Scientist: The target is a CBM39 domain-containing protein from the firefly Photinus pyralis. The site spans several strands and their adjoining loops, and the binder is an antibody Fv, numbered sequentially along each chain.

The target sequence is: MVRFKLAFLFIALLLLGGRRCCELKVSAFRAYQNNFVVFEITYEGSPRSIAIRLGVDQPVLNIENVNRIESSRNKVSRHGVNLQPLHLRVGDKIYYKLFMETQDGRGNCETATESFQIQEIKILNRN

The starting binder is: VH: EVQLLESGGGLVRPGGSLRLSCAASEFPIGDSAMVWVRQAPGKGLEWVSAISSRQKRTYYADSVKSRFTISRDNSKNTLYLQMNSLRAEDTAVYYCARNELENGKIEELWGRGTLVTVSS VL: QSVLTQPPSVSAAPGQKVAVSCSGSSSLSRFPSFSWYQQLPGTAPKLLIYDSRYRASGIPDRFSGSKSGTSATLGITGLQTGDEADYYCGTDDKSKNGYVFGGGTRLTVL

Colleague: All the structures and binding effects here are computed, so treat them as plausible guesses rather than measurements.

Scientist: What is the impact of light-chain Asp51Ser + Tyr54Val + Asp92Val on binding strength?

Colleague: Predicted strength drops sharply. In the parent sequence, light-chain Asp51 forms a salt bridge with target Lys97 and hydrogen bonds with target Thr113. Light-chain Tyr54 rests on target Ala112, and light-chain Asp92 on target Val60 and Leu61. The candidate has no reliable pose, and no single replacement can be blamed.

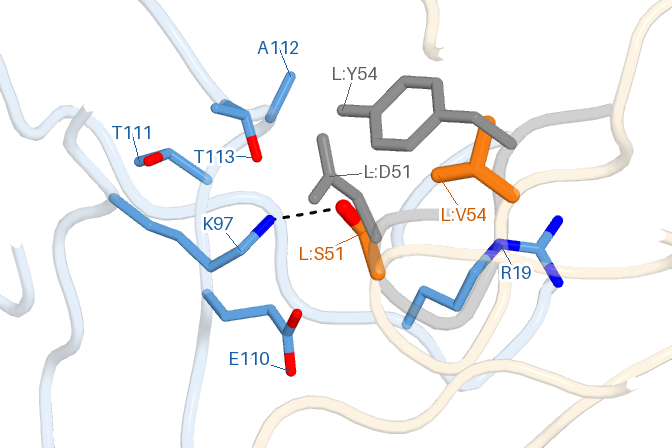
Light-chain Asp51Ser + Tyr54Val near target Lys97, Ala112 and Thr113, with old side chains gray, new ones orange and target residues blue. Dashes in these pictures mark polar contacts in a single prediction; the discussion ignores those that don't recur across predictions.

Scientist: Relative to the parent sequence, is heavy-chain Ser53Tyr + light-chain Pro32Met + light-chain Lys94Asp tighter or looser?

Colleague: Tighter, by prediction, and it becomes the parent sequence. In CDR-H2, Tyr53 leans against target Asp57, where serine made hydrogen bonds. In CDR-L1, Met32 settles against target Arg53, which proline only grazed. Position 94 in CDR-L3 trades a salt bridge with target Glu64 for one with that same arginine. Engaging the arginine may help, though the three effects cannot be separated.

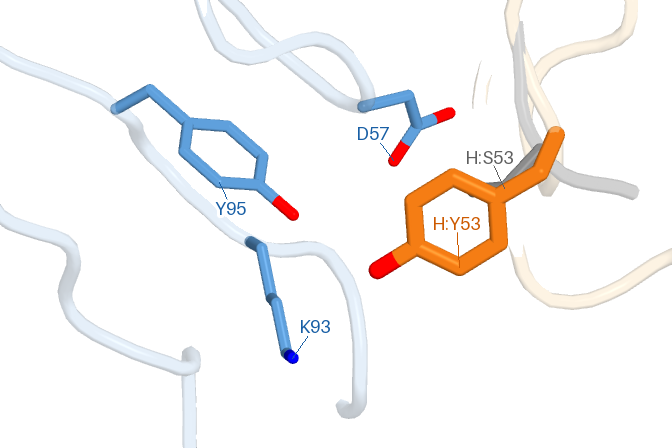
Heavy-chain Ser53Tyr near target Asp57, Lys93 and Tyr95.

Scientist: I only have budget for candidates that improve binding. Does light-chain Asp51Leu qualify?

Colleague: It doesn't; predicted binding falls steeply, with no dependable pose. Leucine is close to aspartate in shape, but its side chain can neither pair with target Lys97 nor hydrogen-bond to target Thr113. This CDR-L2 position probably needs that polar chemistry.

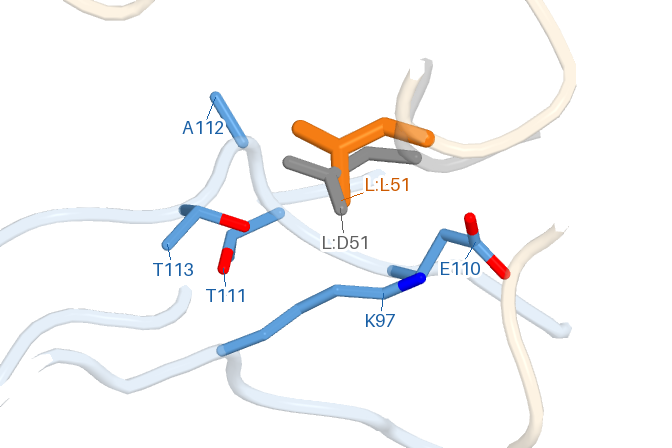
Light-chain Asp51Leu near target Lys97 and Thr113.

Scientist: Following light-chain Asp51Trp, how does the binder compare with the parent sequence?

Colleague: It is expected to bind far worse, and cannot be placed with confidence. A large aromatic surface seems no substitute for the carboxylate linking target Lys97 and Thr113.

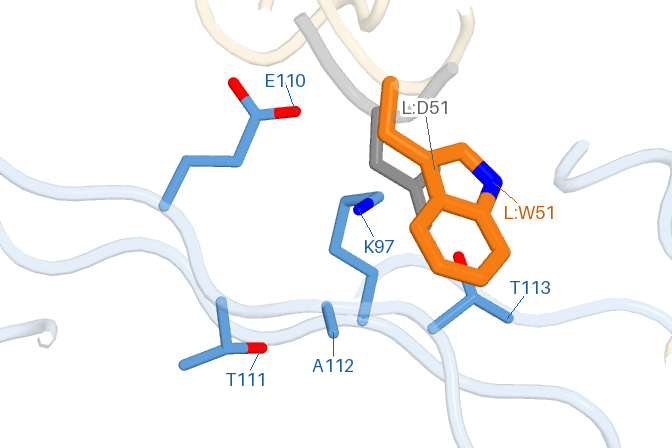
Light-chain Asp51Trp near target Lys97, Ala112 and Thr113.

Scientist: Classify heavy-chain Leu101Glu + heavy-chain Ile106Val + light-chain Arg30Lys as affinity-enhancing, affinity-reducing or neutral.

Colleague: Strongly affinity-reducing, as modelled. In CDR-H3, Leu101 normally lies across target Tyr95, Thr113, Glu114 and Ser115, with Ile106 also touching that threonine. Neither replacement holds a steady contact, and the pose shifts. Light-chain Lys30 keeps the salt bridge to target Glu101 but approaches the target's positive Arg48. Lost hydrophobic packing is a plausible cause.

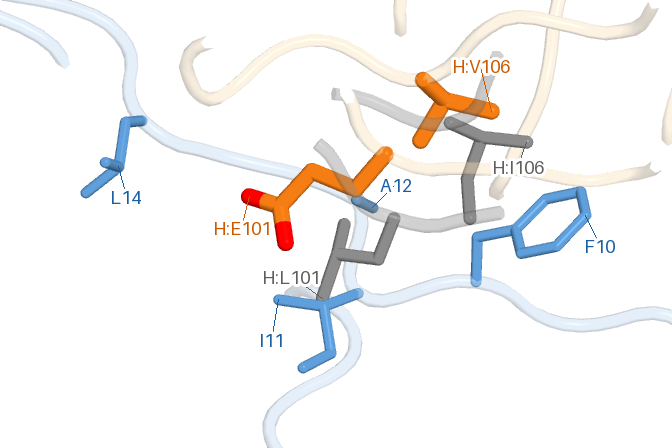
Heavy-chain Leu101Glu + Ile106Val, with the old binder laid onto the new pose and target Phe10, Ile11, Ala12 and Leu14 drawn.

Scientist: Say whether light-chain Ser33Leu raises binding.

Colleague: It doesn't; it greatly lowers predicted binding. This CDR-L1 serine hydrogen-bonds to target Lys97 and Glu110. Leucine touches target Lys97 and Phe99 but makes neither bond, and other contacts disappear, including light-chain Met32 against target Arg53. A small polar group apparently suits this charged spot better.

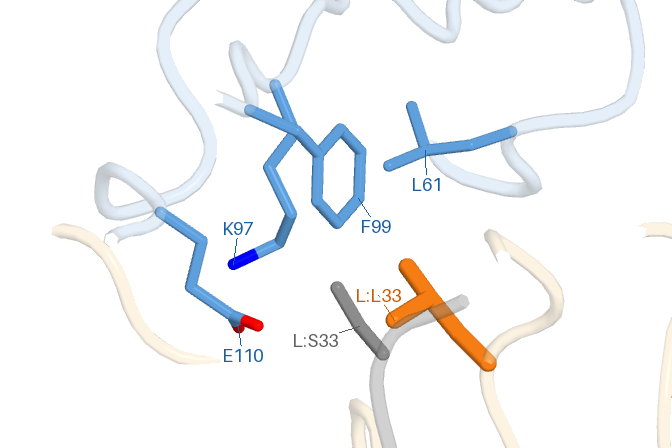
Light-chain Ser33Leu near target Lys97, Phe99 and Glu110.

Scientist: What does heavy-chain Arg54Trp + heavy-chain Leu101Gln + light-chain Asp92Gln do to binding strength?

Colleague: Computed strength decreases. Heavy-chain position 54 still touches target Gly91 but loses its salt bridge to target Asp92. Heavy-chain Gln101 retains only target Tyr95 among leucine's partners. Light-chain Gln92 gives up target Arg53 and Val60 for a hydrogen bond to target Gln58. The pose also moves, so any of these could contribute.

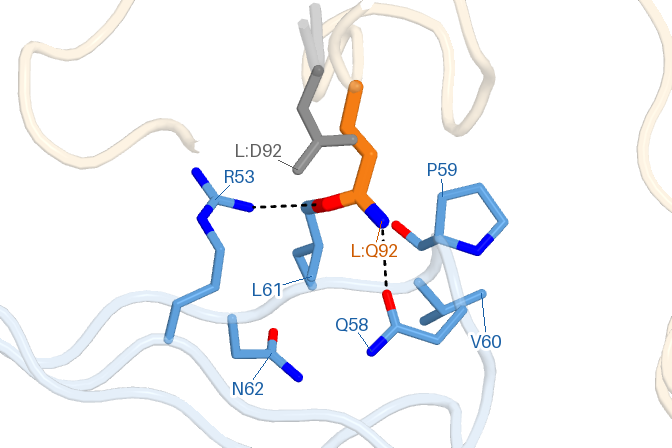
Light-chain Asp92Gln near target Arg53, Gln58 and Val60.

Scientist: Is light-chain Asp92Trp a tighter or looser binder than the parent sequence?

Colleague: It is predicted to be tighter, and is carried forward. Tryptophan gives up the salt bridge to target Arg53 but covers target Asn62 as well as Val60. Heavy-chain Tyr59 gains hydrogen bonds to target Gln58 and Asn62, and the light-chain Arg30 backbone gains one to target Asn108. Broader packing and better-seated neighbours seem to outweigh the lost charge pair.

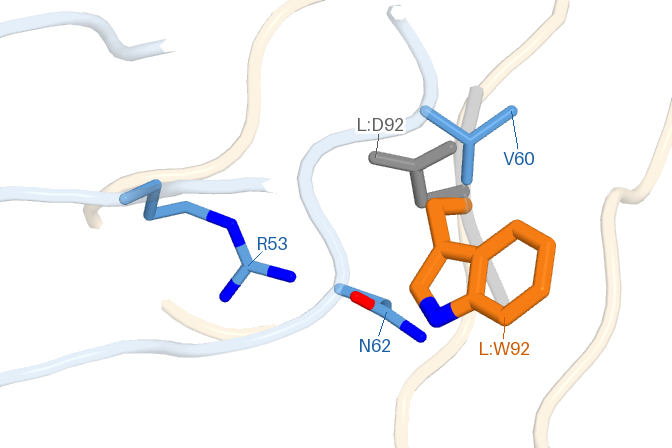
Light-chain Asp92Trp near target Arg53, Val60 and Asn62.

Scientist: Does heavy-chain Tyr53Arg + light-chain Ser29Glu + light-chain Phe31Leu qualify for my budget?

Colleague: It doesn't; modelled binding goes down. Heavy-chain Arg53 gains a salt bridge to target Asp57. However, light-chain Glu29 puts a negative charge beside target Glu64, where serine made a hydrogen bond. Light-chain Leu31 still meets target Phe99 but loses the ring's packing against target Ala51, Glu64, Val66 and Glu101. These costs may exceed the gain.

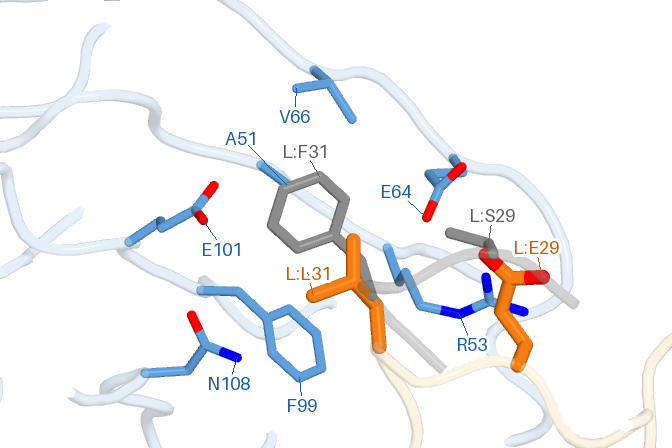
Light-chain Phe31Leu + Ser29Glu near target Glu64, Val66 and Phe99.

Scientist: After heavy-chain Gln55Ser + heavy-chain Leu101Pro + light-chain Ser52Tyr, how does binding compare?

Colleague: It is predicted to be far worse than in the parent sequence. There, heavy-chain Gln55 hydrogen-bonds to target Asp57, His87 and Asp92, heavy-chain Leu101 covers the patch around target Tyr95, and light-chain Ser52 bonds to target Glu110. Proline might distort CDR-H3, but no trustworthy pose emerges to show the cause.

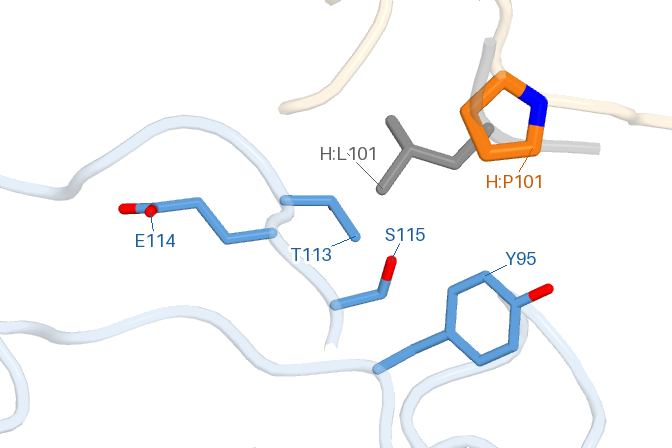
Heavy-chain Leu101Pro laid onto the earlier design's pose, near target Tyr95, Thr113, Glu114 and Ser115.

Scientist: How would you classify heavy-chain Arg54Leu + Leu101Asp + Ile106Ser?

Colleague: Markedly affinity-reducing, by computation. Heavy-chain Leu54 contacts target Asp57 but lacks the salt bridge to target Asp92. Heavy-chain Asp101 hydrogen-bonds to target Tyr95 while losing the rest of that patch, and heavy-chain Ser106 lets go of target Thr113. The binder shifts, perhaps because both heavy-chain loops lose support together.

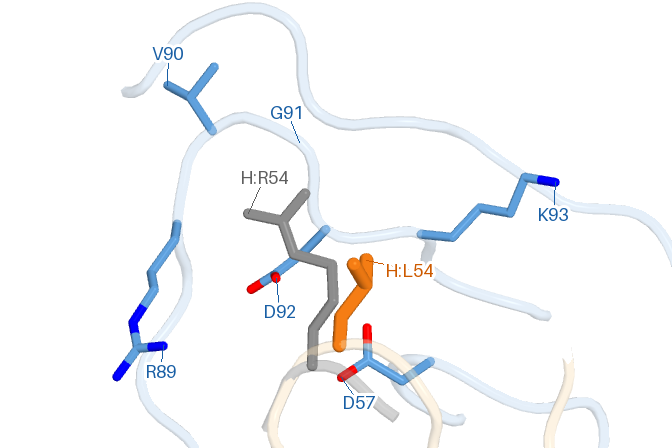
Heavy-chain Arg54Leu near target Asp57, Gly91 and Asp92.

Scientist: Does light-chain Trp92Ala raise binding?

Colleague: No, it lowers predicted binding. Alanine loses the packing against target Val60 and Asn62 and merely brushes target Arg53. Heavy-chain Tyr59 also loses the hydrogen bonds that arrive with tryptophan. This suggests the benefit comes from the large ring, rather than simply from removing aspartate.

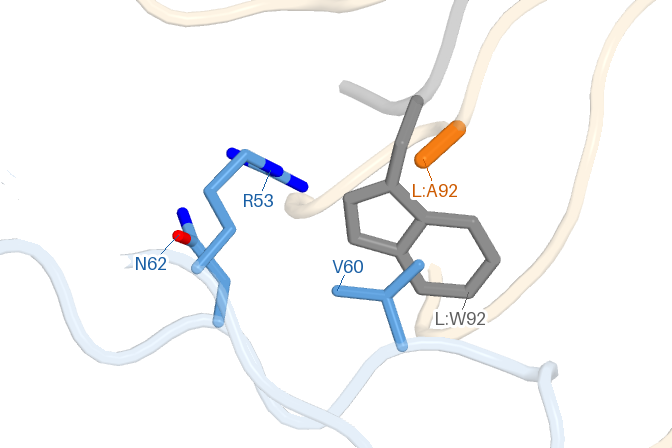
Light-chain Trp92Ala near target Arg53, Val60 and Asn62.

Scientist: Identify the impact of light-chain Ser33Thr + Asp51Ser + Tyr54His.

Colleague: Expected binding strength decreases greatly, and the pose is uncertain. In the parent sequence, light-chain Ser33 and Asp51 both hold target Lys97, while light-chain Tyr54 lies on target Thr111 and Ala112. Losing the aspartate is a likely cause, given its other replacements, but is not isolated here.

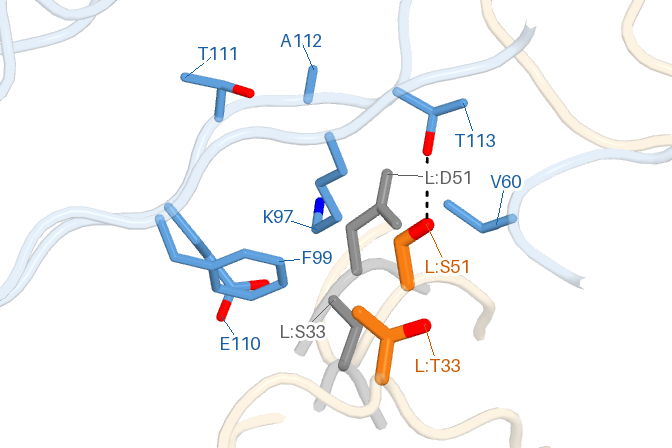
Light-chain Asp51Ser + Ser33Thr near target Lys97, Glu110 and Thr113.

Scientist: Is heavy-chain Tyr53Asn + light-chain Phe31Leu + light-chain Tyr54Leu tighter or looser than the parent sequence?

Colleague: Looser, as predicted. Heavy-chain Asn53 still touches target Asp57, but light-chain Leu31 loses target Glu64, Val66 and Glu101, and light-chain Leu54 loses target Thr111. The pose shifts, and heavy-chain Ala33 and Ser52 part from target Gln58. The smaller side chains may cover this surface less well than the rings.

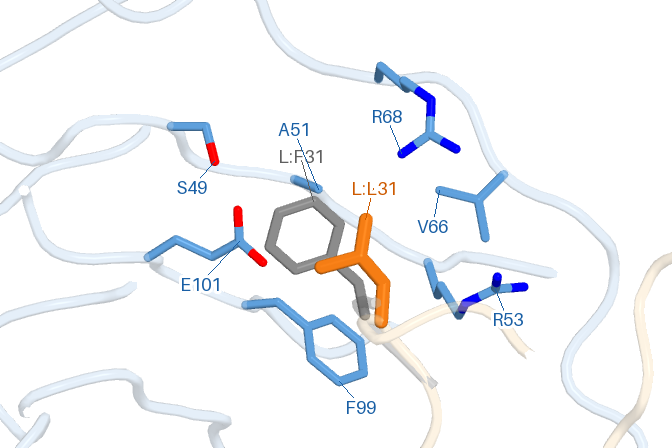
Light-chain Phe31Leu near target Ala51, Val66 and Phe99.

Scientist: Which design is best overall?

Colleague: The best predicted binder carries heavy-chain Ser53Tyr with light-chain Pro32Met + Asp92Trp + Lys94Asp, and its interface is modelled with confidence.

Its sequence is: VH: EVQLLESGGGLVRPGGSLRLSCAASEFPIGDSAMVWVRQAPGKGLEWVSAISYRQKRTYYADSVKSRFTISRDNSKNTLYLQMNSLRAEDTAVYYCARNELENGKIEELWGRGTLVTVSS VL: QSVLTQPPSVSAAPGQKVAVSCSGSSSLSRFMSFSWYQQLPGTAPKLLIYDSRYRASGIPDRFSGSKSGTSATLGITGLQTGDEADYYCGTWDDSKNGYVFGGGTRLTVL

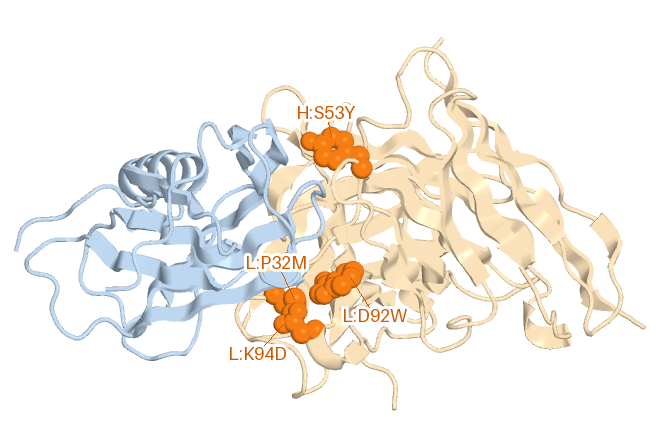
The whole final complex, with the target pale blue, the binder pale orange and side chains that differ from the start as orange spheres.

Scientist: What does this target want from a binder?

Colleague: The predictions most clearly favor a carboxylate at light-chain 51 for target Lys97 and Thr113, a small hydrogen-bonding side chain at light-chain 33 for target Lys97 and Glu110, and a large aromatic at light-chain 92 over target Val60 and Asn62.

Less certainly, because these positions change only in groups, they favor heavy-chain Leu101 against target Tyr95, heavy-chain Arg54 paired with target Asp92, and light-chain Phe31 over target Val66 and Phe99. The same caution applies to heavy-chain Tyr53 on target Asp57, and to light-chain Met32 and Asp94 around target Arg53.

They argue against hydrophobic bulk at light-chain 33 or 51 and against shrinking light-chain Trp92. More tentatively, they disfavor polar residues or proline at heavy-chain 101, and an acid at light-chain 29 facing target Glu64.